Client: My target is a SnoaL-like domain-containing protein: MSLYAKIKAAEDSRDVDAYLACLHDDFVFVRHQSGTEVTKAEWAPTVTAMMESSALEISKQRCLYENDDIMIEHQFMKFADGTSEAVLVVNHIKDGKIIRVETGATPIK

My starting antibody Fv is: VH: QVQLQQPGAELVKPGASVKLSCKASGYNFKSNFTNWVKQRPGQGLEWIGNVYPKFNFYNYNEKFKNKATLTVDTSSSTAYMQLSSLTSDDSAFYYCVRGTIAIPDYWGQGTLVTVSA VL: EIVMTQAAPSVPVTPGESVSISCRSSKSLKDDLPFLYLNWFLQRPGQSPQLLIYRISNRASGVPDRFSGSGSETAFTLRTSRVEAEDVGVYYCMQNFETPYTFGSGTKLELK

The two are predicted to dock like this:
């Protein structure tokens, strides 16, 4: 099963532990505005909030490319503050797990 | 029903250590964060750190890294915080809090630690 | 670390008045990940803090609709349109946007 399929299954079932198991121990999320890195342990509360209902709406999620080193998604997100974005998500892969996430986003007016 | 049980008070001497407990029930303790928050009497709130037992995540506020040690016992669904080298500045309420400190909001009743000679 | 500032340490009120409590962050809380954000708590005398508002503007379960929250990036406001006697206590803003999580110094709502 592809890493995208595992992640999508965890998201669809709102399974926090299954999602976290897809992340490498050295995982970081890169905040695109500041360039700061969020560790796996610091990211986990965000994942908990994401899996709770109404925290985030994701639609039209697609895997654009995947190999052993990288998985790229495109999706639309509606955030808790009422703003919406089209989001490109770049997942870097190591040892079959996501080790680094970078994003680019375009506001939807 | 979600509960976080803490002892009401601990009286300790300067220089000693104390180990505070927070017994969780009514939810999956292993797959949730437990947070610790300090409140000195008549003062504001300070986040100390948290733990996620299943993945062994420990996050500490740098201010408390040399004061507090967080541990868990998953067989009893109990979180612990040990405070070391106690001084009068450590006299405070200490709360355990489930999750992300916001939603869902499940706070223990707090343990009042009193450090006196 | 993100510093949360509540400039007013206390606000005297008469029941039925409208009241606003302000909070400012030293850093923008708006990013590509607005899942954890700015929250408001009420601590009544002798009690643990109680969540009122999460993620800027969402009322917690059981919180009266006279409470509302607003704000963006660095400036946030909690408002109650009709103060009642049970609203007395200390109001704290708190960010859980990034660790260490931090609280404002509190604003005490007092009956005149």
């Amino acid at each position: 099963m592809s890493l995208y399929a595992k992640i999508k299954a965890a998201e669809d079932s709102r399974d926090v532990d299954a999602y976290l198991a897809c992340l490498h121990d050295d995982f970081v999320f890169v905040r695109h505005q500041s360039g700061t890195e969020v560790t796996k342990a610091e990211w986990a509360p965000t994942v908990t909030a994401m899996m709770e209902s109404s925290a985030l709406e994701i639609s039209k999620q697609r895997c654009l490319y995947e190999n052993d080193d990288i998985m790229i998604e495109h999706q639309f997100m509606k955030f808790a503050d009422g703003t919406s974005e089209a989001v490109l998500v770049v997942n870097h892969i190591k040892d079959g797990k996501i080790i680094r996430v970078e994003t680019g986003a375009t506001p939807i007016k | 029903q979600v509960q976080l049980q803490q002892p009401g008070a601990e009286l300790v001497k300067p220089g000693a250590s104390v180990k505070l407990s927070c017994k969780a029930s009514g939810y999956n303790f292993k797959s949730n964060f437990t947070n610790w928050v300090k409140q000195r009497p008549g003062q504001g709130l300070e986040w100390i750190g948290n733990v996620y037992p299943k993945f062994n995540f420990y996050n500490y506020n740098e201010k408390f890294k040399n004061k507090a040690t967080l541990t868990v016992d998953t067989s009893s669904s109990t979180a612990y915080m040990q405070l070391s080298s106690l001084t009068s500045d450590d006299s405070a309420f200490y709360y355990c809090v489930r999750g992300t400190i916001a939603i869902p909001d499940y706070w223990g009743q707090g343990t009042l630690v009193t450090v006196s000679a | 670390e993100i510093v949360m500032t509540q400039a007013a340490p206390s606000v005297p009120v008469t029941p039925g008045e409208s009241v606003s409590i302000s909070c400012r962050s030293s850093k923008s809380l708006k990013d590509d990940l607005p899942f954890l954000y700015l929250n408001w708590f009420l601590q009544r005398p002798g009690q643990s803090p109680q969540l009122l508002i999460y993620r800027i503007s969402n009322r917690a379960s059981g919180v009266p609709d006279r409470f509302s929250g607003s704000g963006s990036e660095t400036a946030f406001t909690l408002r109650t349109s009709r103060v009642e006697a049970e609203d007395v206590g200390v109001y704290y803003c708190m960010q859980n946007f990034e660790t260490p999580y931090t609280f404002g110094s509190g604003t005490k709502l007092e009956l005149k």

Where do they meet?

Consultant: Every structure and outcome here is a computed prediction, with no assay behind it. H: and L: mark the antibody's heavy and light chains, each numbered sequentially; unprefixed residues are the target's. The heavy loops cover helical surface around D17, L20 and K40 to P45, while the light loops reach strand residues F29, R31 and F79 and loop residue H32.

Client: Is predicted binding stronger or weaker with H:Y52R?

Consultant: Stronger. In CDR-H2, the tyrosine's hydrogen bond to D17 becomes a salt bridge. A positive charge suits that carboxylate, which probably outweighs L:D32 losing touch with F29. This design becomes the parent sequence.

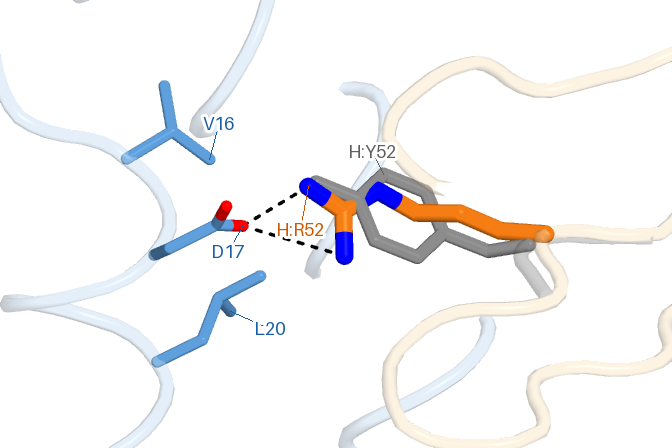
H:Y52R beside V16, D17 and L20, with the old side chain gray, the new one orange and target residues blue. In every panel, a dashed line is a polar contact in that particular model; the text goes by what most predictions agree on, which may be fewer bonds.

Client: Are H:F57E, L:D31E and L:L36Y together harmful or helpful to the complex?

Consultant: Very harmful, the predictions say, and no reliable pose emerges. In the parent sequence, H:F57 rests on L20, K40, A41 and A44, L:D31 pairs with R31, and L:L36 touches D81. Glutamate may suit that largely nonpolar H:57 patch poorly, but the swaps cannot be separated.

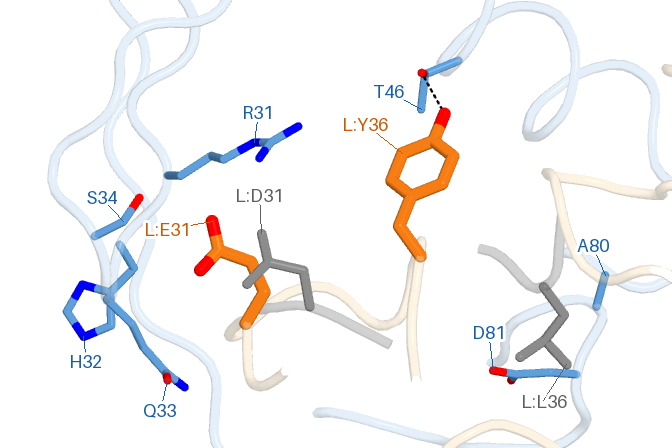
L:D31E and L:L36Y with R31, H32, Q33 and D81.

Client: How would H:R52E with H:F55Y change engagement with the target?

Consultant: They greatly weaken predicted engagement. Glutamate gives up the D17 salt bridge, and H:S31 loses its hydrogen bond there too. The tyrosine keeps L20 and bonds to the D17 backbone but leaves A21. Charge reversal is the likely problem, and new light-chain contacts do not compensate.

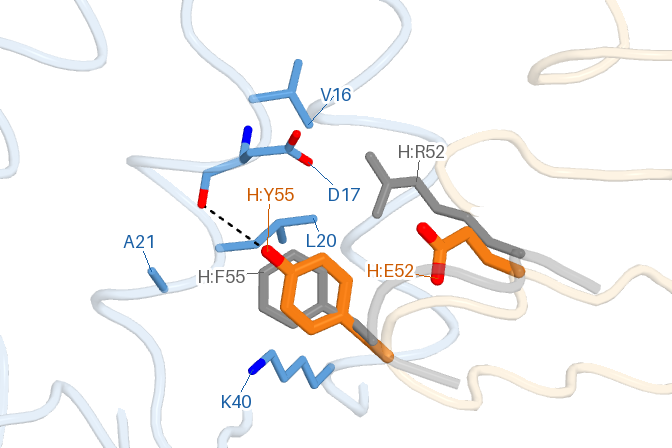
H:R52E and H:F55Y near D17, L20 and A21.

Client: Is a design with H:N50I, H:N59S and L:R55W worse at binding than the parent sequence?

Consultant: Yes, it is predicted to be much worse. Isoleucine settles against P45 and tryptophan against A49, M50 and S53, where the old residues made only glancing contact. But serine, perhaps too short, loses the asparagine's hydrogen bond to the A41 backbone, and H:F57 leaves L20. Added packing does not guarantee improvement.

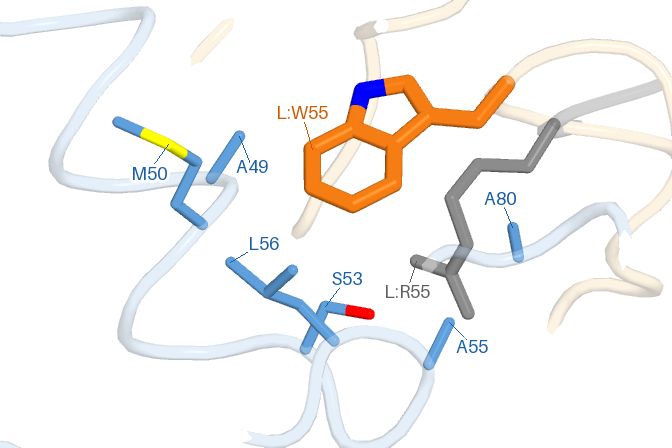
L:R55W with A49, M50 and S53.

Client: Do H:F55L and H:F57W make a tighter or a looser binder?

Consultant: Far looser, by prediction, with no dependable placement. These phenylalanines cover adjoining patches, D17 to A21 and K40 to A44, sharing L20. Shrinking one while enlarging the other may spoil the fit.

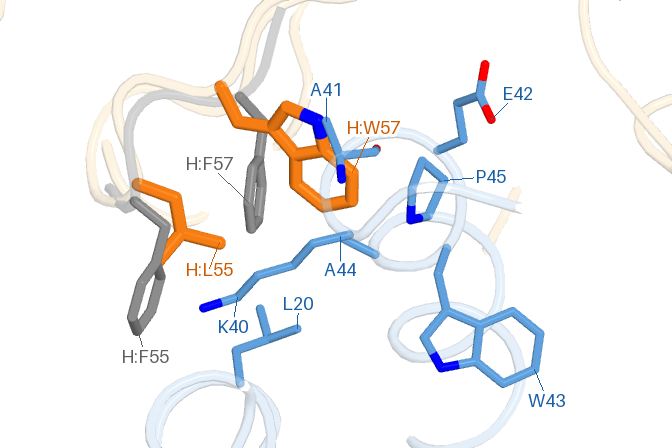
H:F55L and H:F57W laid onto the parent sequence's pose, near L20, K40, A41 and A44.

Client: Which better describes H:F55N with H:Y58F and H:P104G, a stronger binder or a weaker one?

Consultant: A weaker one, as modelled. Asparagine only grazes D17 and L20, where the ring lay snugly, and the H:S31 hydrogen bond disappears. H:58 brushes A41 either way, and glycine drops the proline's faint contact with E52. Losing the ring seems the likeliest cause.

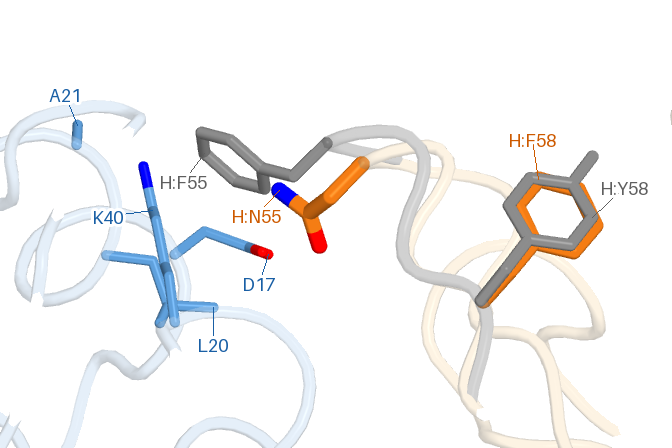
H:F55N and H:Y58F with D17, L20, A21 and K40.

Client: Stronger or weaker with L:D32E alone?

Consultant: Neither; predicted binding is about equal. The longer acid in CDR-L1 keeps the hydrogen bond to the backbone of target H32 and also reaches F29, without evident benefit. The parent sequence stays.

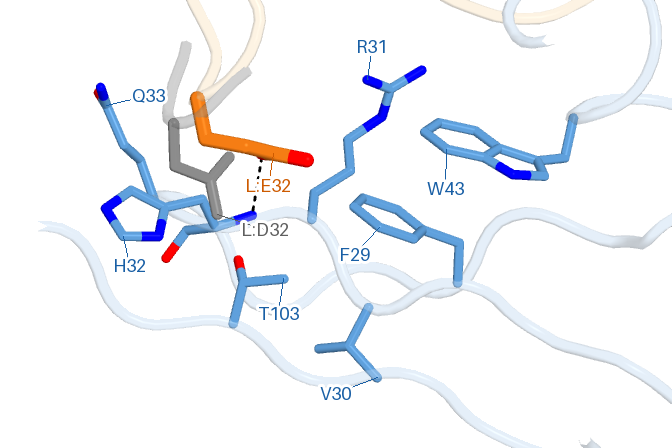
L:D32E with target residues F29, R31 and H32.

Client: Does L:D31H harm or help?

Consultant: It is roughly neutral in the predictions. Histidine trades the R31 salt bridge for a hydrogen bond and packing with Q33, while L:D32 lets go of target H32. That salt bridge appears replaceable, but the swap is not kept.

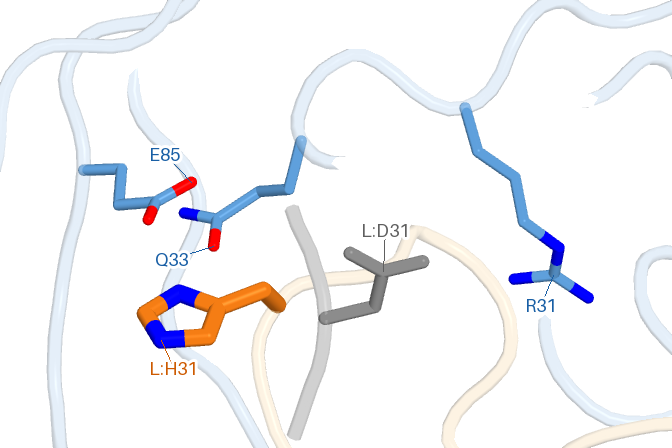
L:D31H with R31, Q33 and E85.

Client: What do H:N59D, L:F35L and L:Y101H do to engagement?

Consultant: They sharply weaken it in the model, leaving the pose uncertain. Aspartate cannot donate the asparagine's hydrogen bond to A41 and would put a negative charge near E42. Leucine replaces a ring lying on M50, while L:Y101 only skims P45. Any of the swaps could contribute.

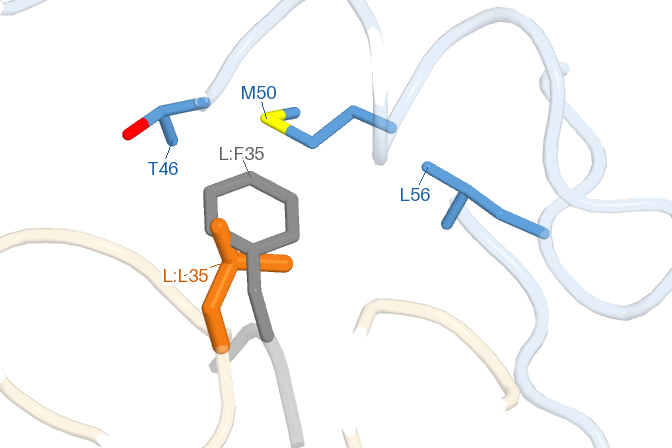
L:F35L near T46, M50 and L56.

Client: Is H:F57Y with L:Y101R worse than the parent sequence?

Consultant: Yes, predicted binding is far worse, and no trustworthy arrangement appears. A hydroxyl joins the ring over L20 and A44, and a charge replaces the tyrosine near P45. Either might be unwelcome on nonpolar surface, though no contacts are available to settle it.

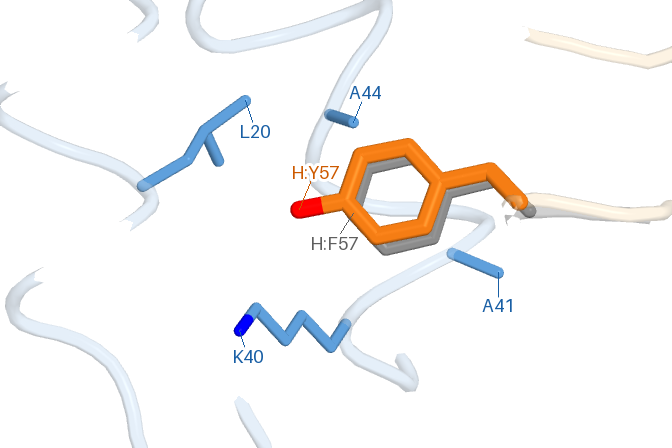
H:F57Y with L20, K40, A41 and A44.

Client: Tighter or looser with H:T100Y, L:D32E and L:F97L?

Consultant: Looser, as computed. The pose shifts, and the glutamate moves from target H32 into a salt bridge with R31. However, tyrosine gives up the threonine's packing on T48, and leucine scarcely reaches R31, which the phenylalanine lay against. Since L:D32E alone is neutral, suspicion falls on the other two.

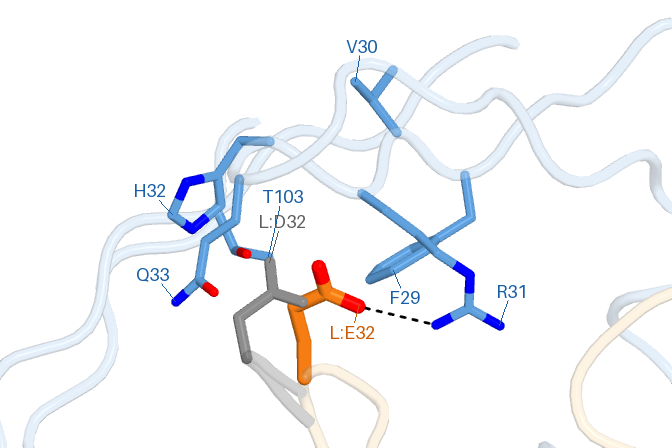
L:D32E with target residues R31, H32 and Q33.

Client: Would you call H:F55D with L:D32E a stronger binder or a weaker one?

Consultant: A much weaker one, by prediction. Aspartate removes the ring from L20 and A21 and sets a negative charge beside D17, which also loses its H:S31 hydrogen bond. The glutamate holds target H32 and adds a bond to T103. Given its neutrality alone, H:F55D is the probable cause.

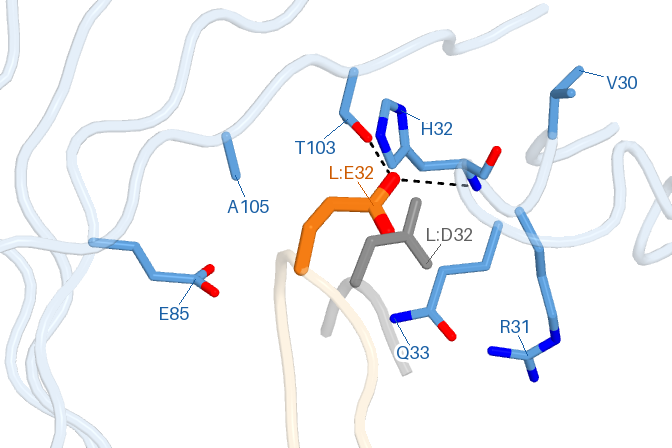
L:D32E with target residues R31, H32 and T103.

Client: Is binding stronger or weaker with H:I101G and L:D32E?

Consultant: Predicted binding is stronger. The CDR-H3 isoleucine has no stable target contact, whereas glycine lies lightly along P45, T48, A49 and E52. The pose shifts: H:A102 meets P45, and the glutamate leaves target H32 to touch F29 and W43 and pair with R31. Removing bulk may let the loop settle closer, since L:D32E alone gains nothing. Both swaps enter the parent sequence.

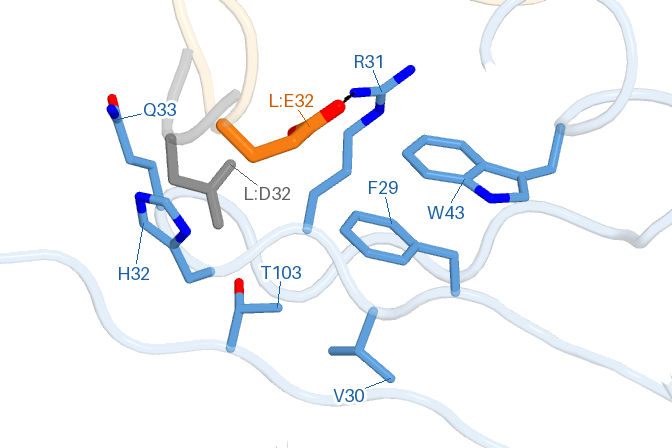
L:D32E with F29, R31 and W43.

Client: Are L:L33F, L:L36V and L:F97Y helpful or harmful?

Consultant: Severely harmful in the model, which finds no convincing pose. In the parent sequence, L:L33 sits on M50, L:L36 on A49, and L:F97 against R31, with a backbone hydrogen bond to it. The new shapes may fit badly, but which matters is unresolved.

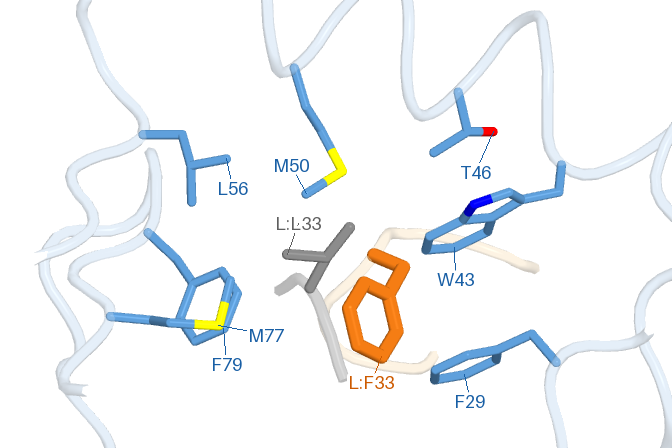
L:L33F among F29, W43, M50 and F79.

Client: How would H:F57L, H:A102L and L:P34F change engagement?

Consultant: They strengthen predicted engagement. H:L57 keeps K40 and A41 while releasing L20 and A44. H:L102 extends from P45 to A49, and L:F34 keeps F79 and adds E85. L:F35 also settles on A49 and M50. Broader nonpolar coverage plausibly helps, although no single swap can take the credit. All three are kept.

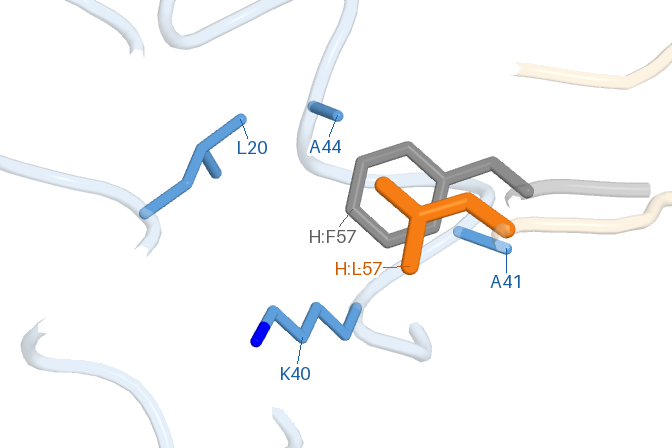
H:F57L with L20, K40, A41 and A44.

Client: Which design comes out best?

Consultant: That one, carrying H:Y52R, H:F57L, H:I101G, H:A102L, L:D32E and L:P34F. It is predicted to bind far better than the start, with a confidently modelled interface.

Its sequence is: VH: QVQLQQPGAELVKPGASVKLSCKASGYNFKSNFTNWVKQRPGQGLEWIGNVRPKFNLYNYNEKFKNKATLTVDTSSSTAYMQLSSLTSDDSAFYYCVRGTGLIPDYWGQGTLVTVSA VL: EIVMTQAAPSVPVTPGESVSISCRSSKSLKDELFFLYLNWFLQRPGQSPQLLIYRISNRASGVPDRFSGSGSETAFTLRTSRVEAEDVGVYYCMQNFETPYTFGSGTKLELK

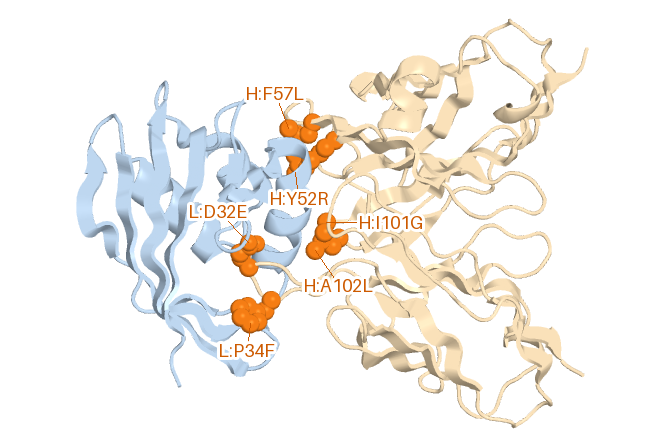
The whole final complex, with the target pale blue, the binder pale orange and side chains changed from the start as orange spheres.

Client: So what does this target want from a binder?

Consultant: The predictions favor positive and hydrogen-bonding partners around D17: arginine at H:52, the clearest single gain, alongside H:K54 and H:S31. They favor phenylalanine at H:55 over L20 and A21, phenylalanine or leucine at H:57, and asparagine at H:59 for the A41 backbone. Along P45 to M50, they favor glycine at H:101, flanked by nonpolar packing from H:F33, H:L102, L:L33 and L:F35. Around R31, the best design places an acid at L:32 and a ring at L:97, with L:F34 over F79.

They argue against acids facing D17, giving up phenylalanine at H:55, and polar or larger residues at H:57. Most of those warnings come from combined swaps, so they are less certain for any one position.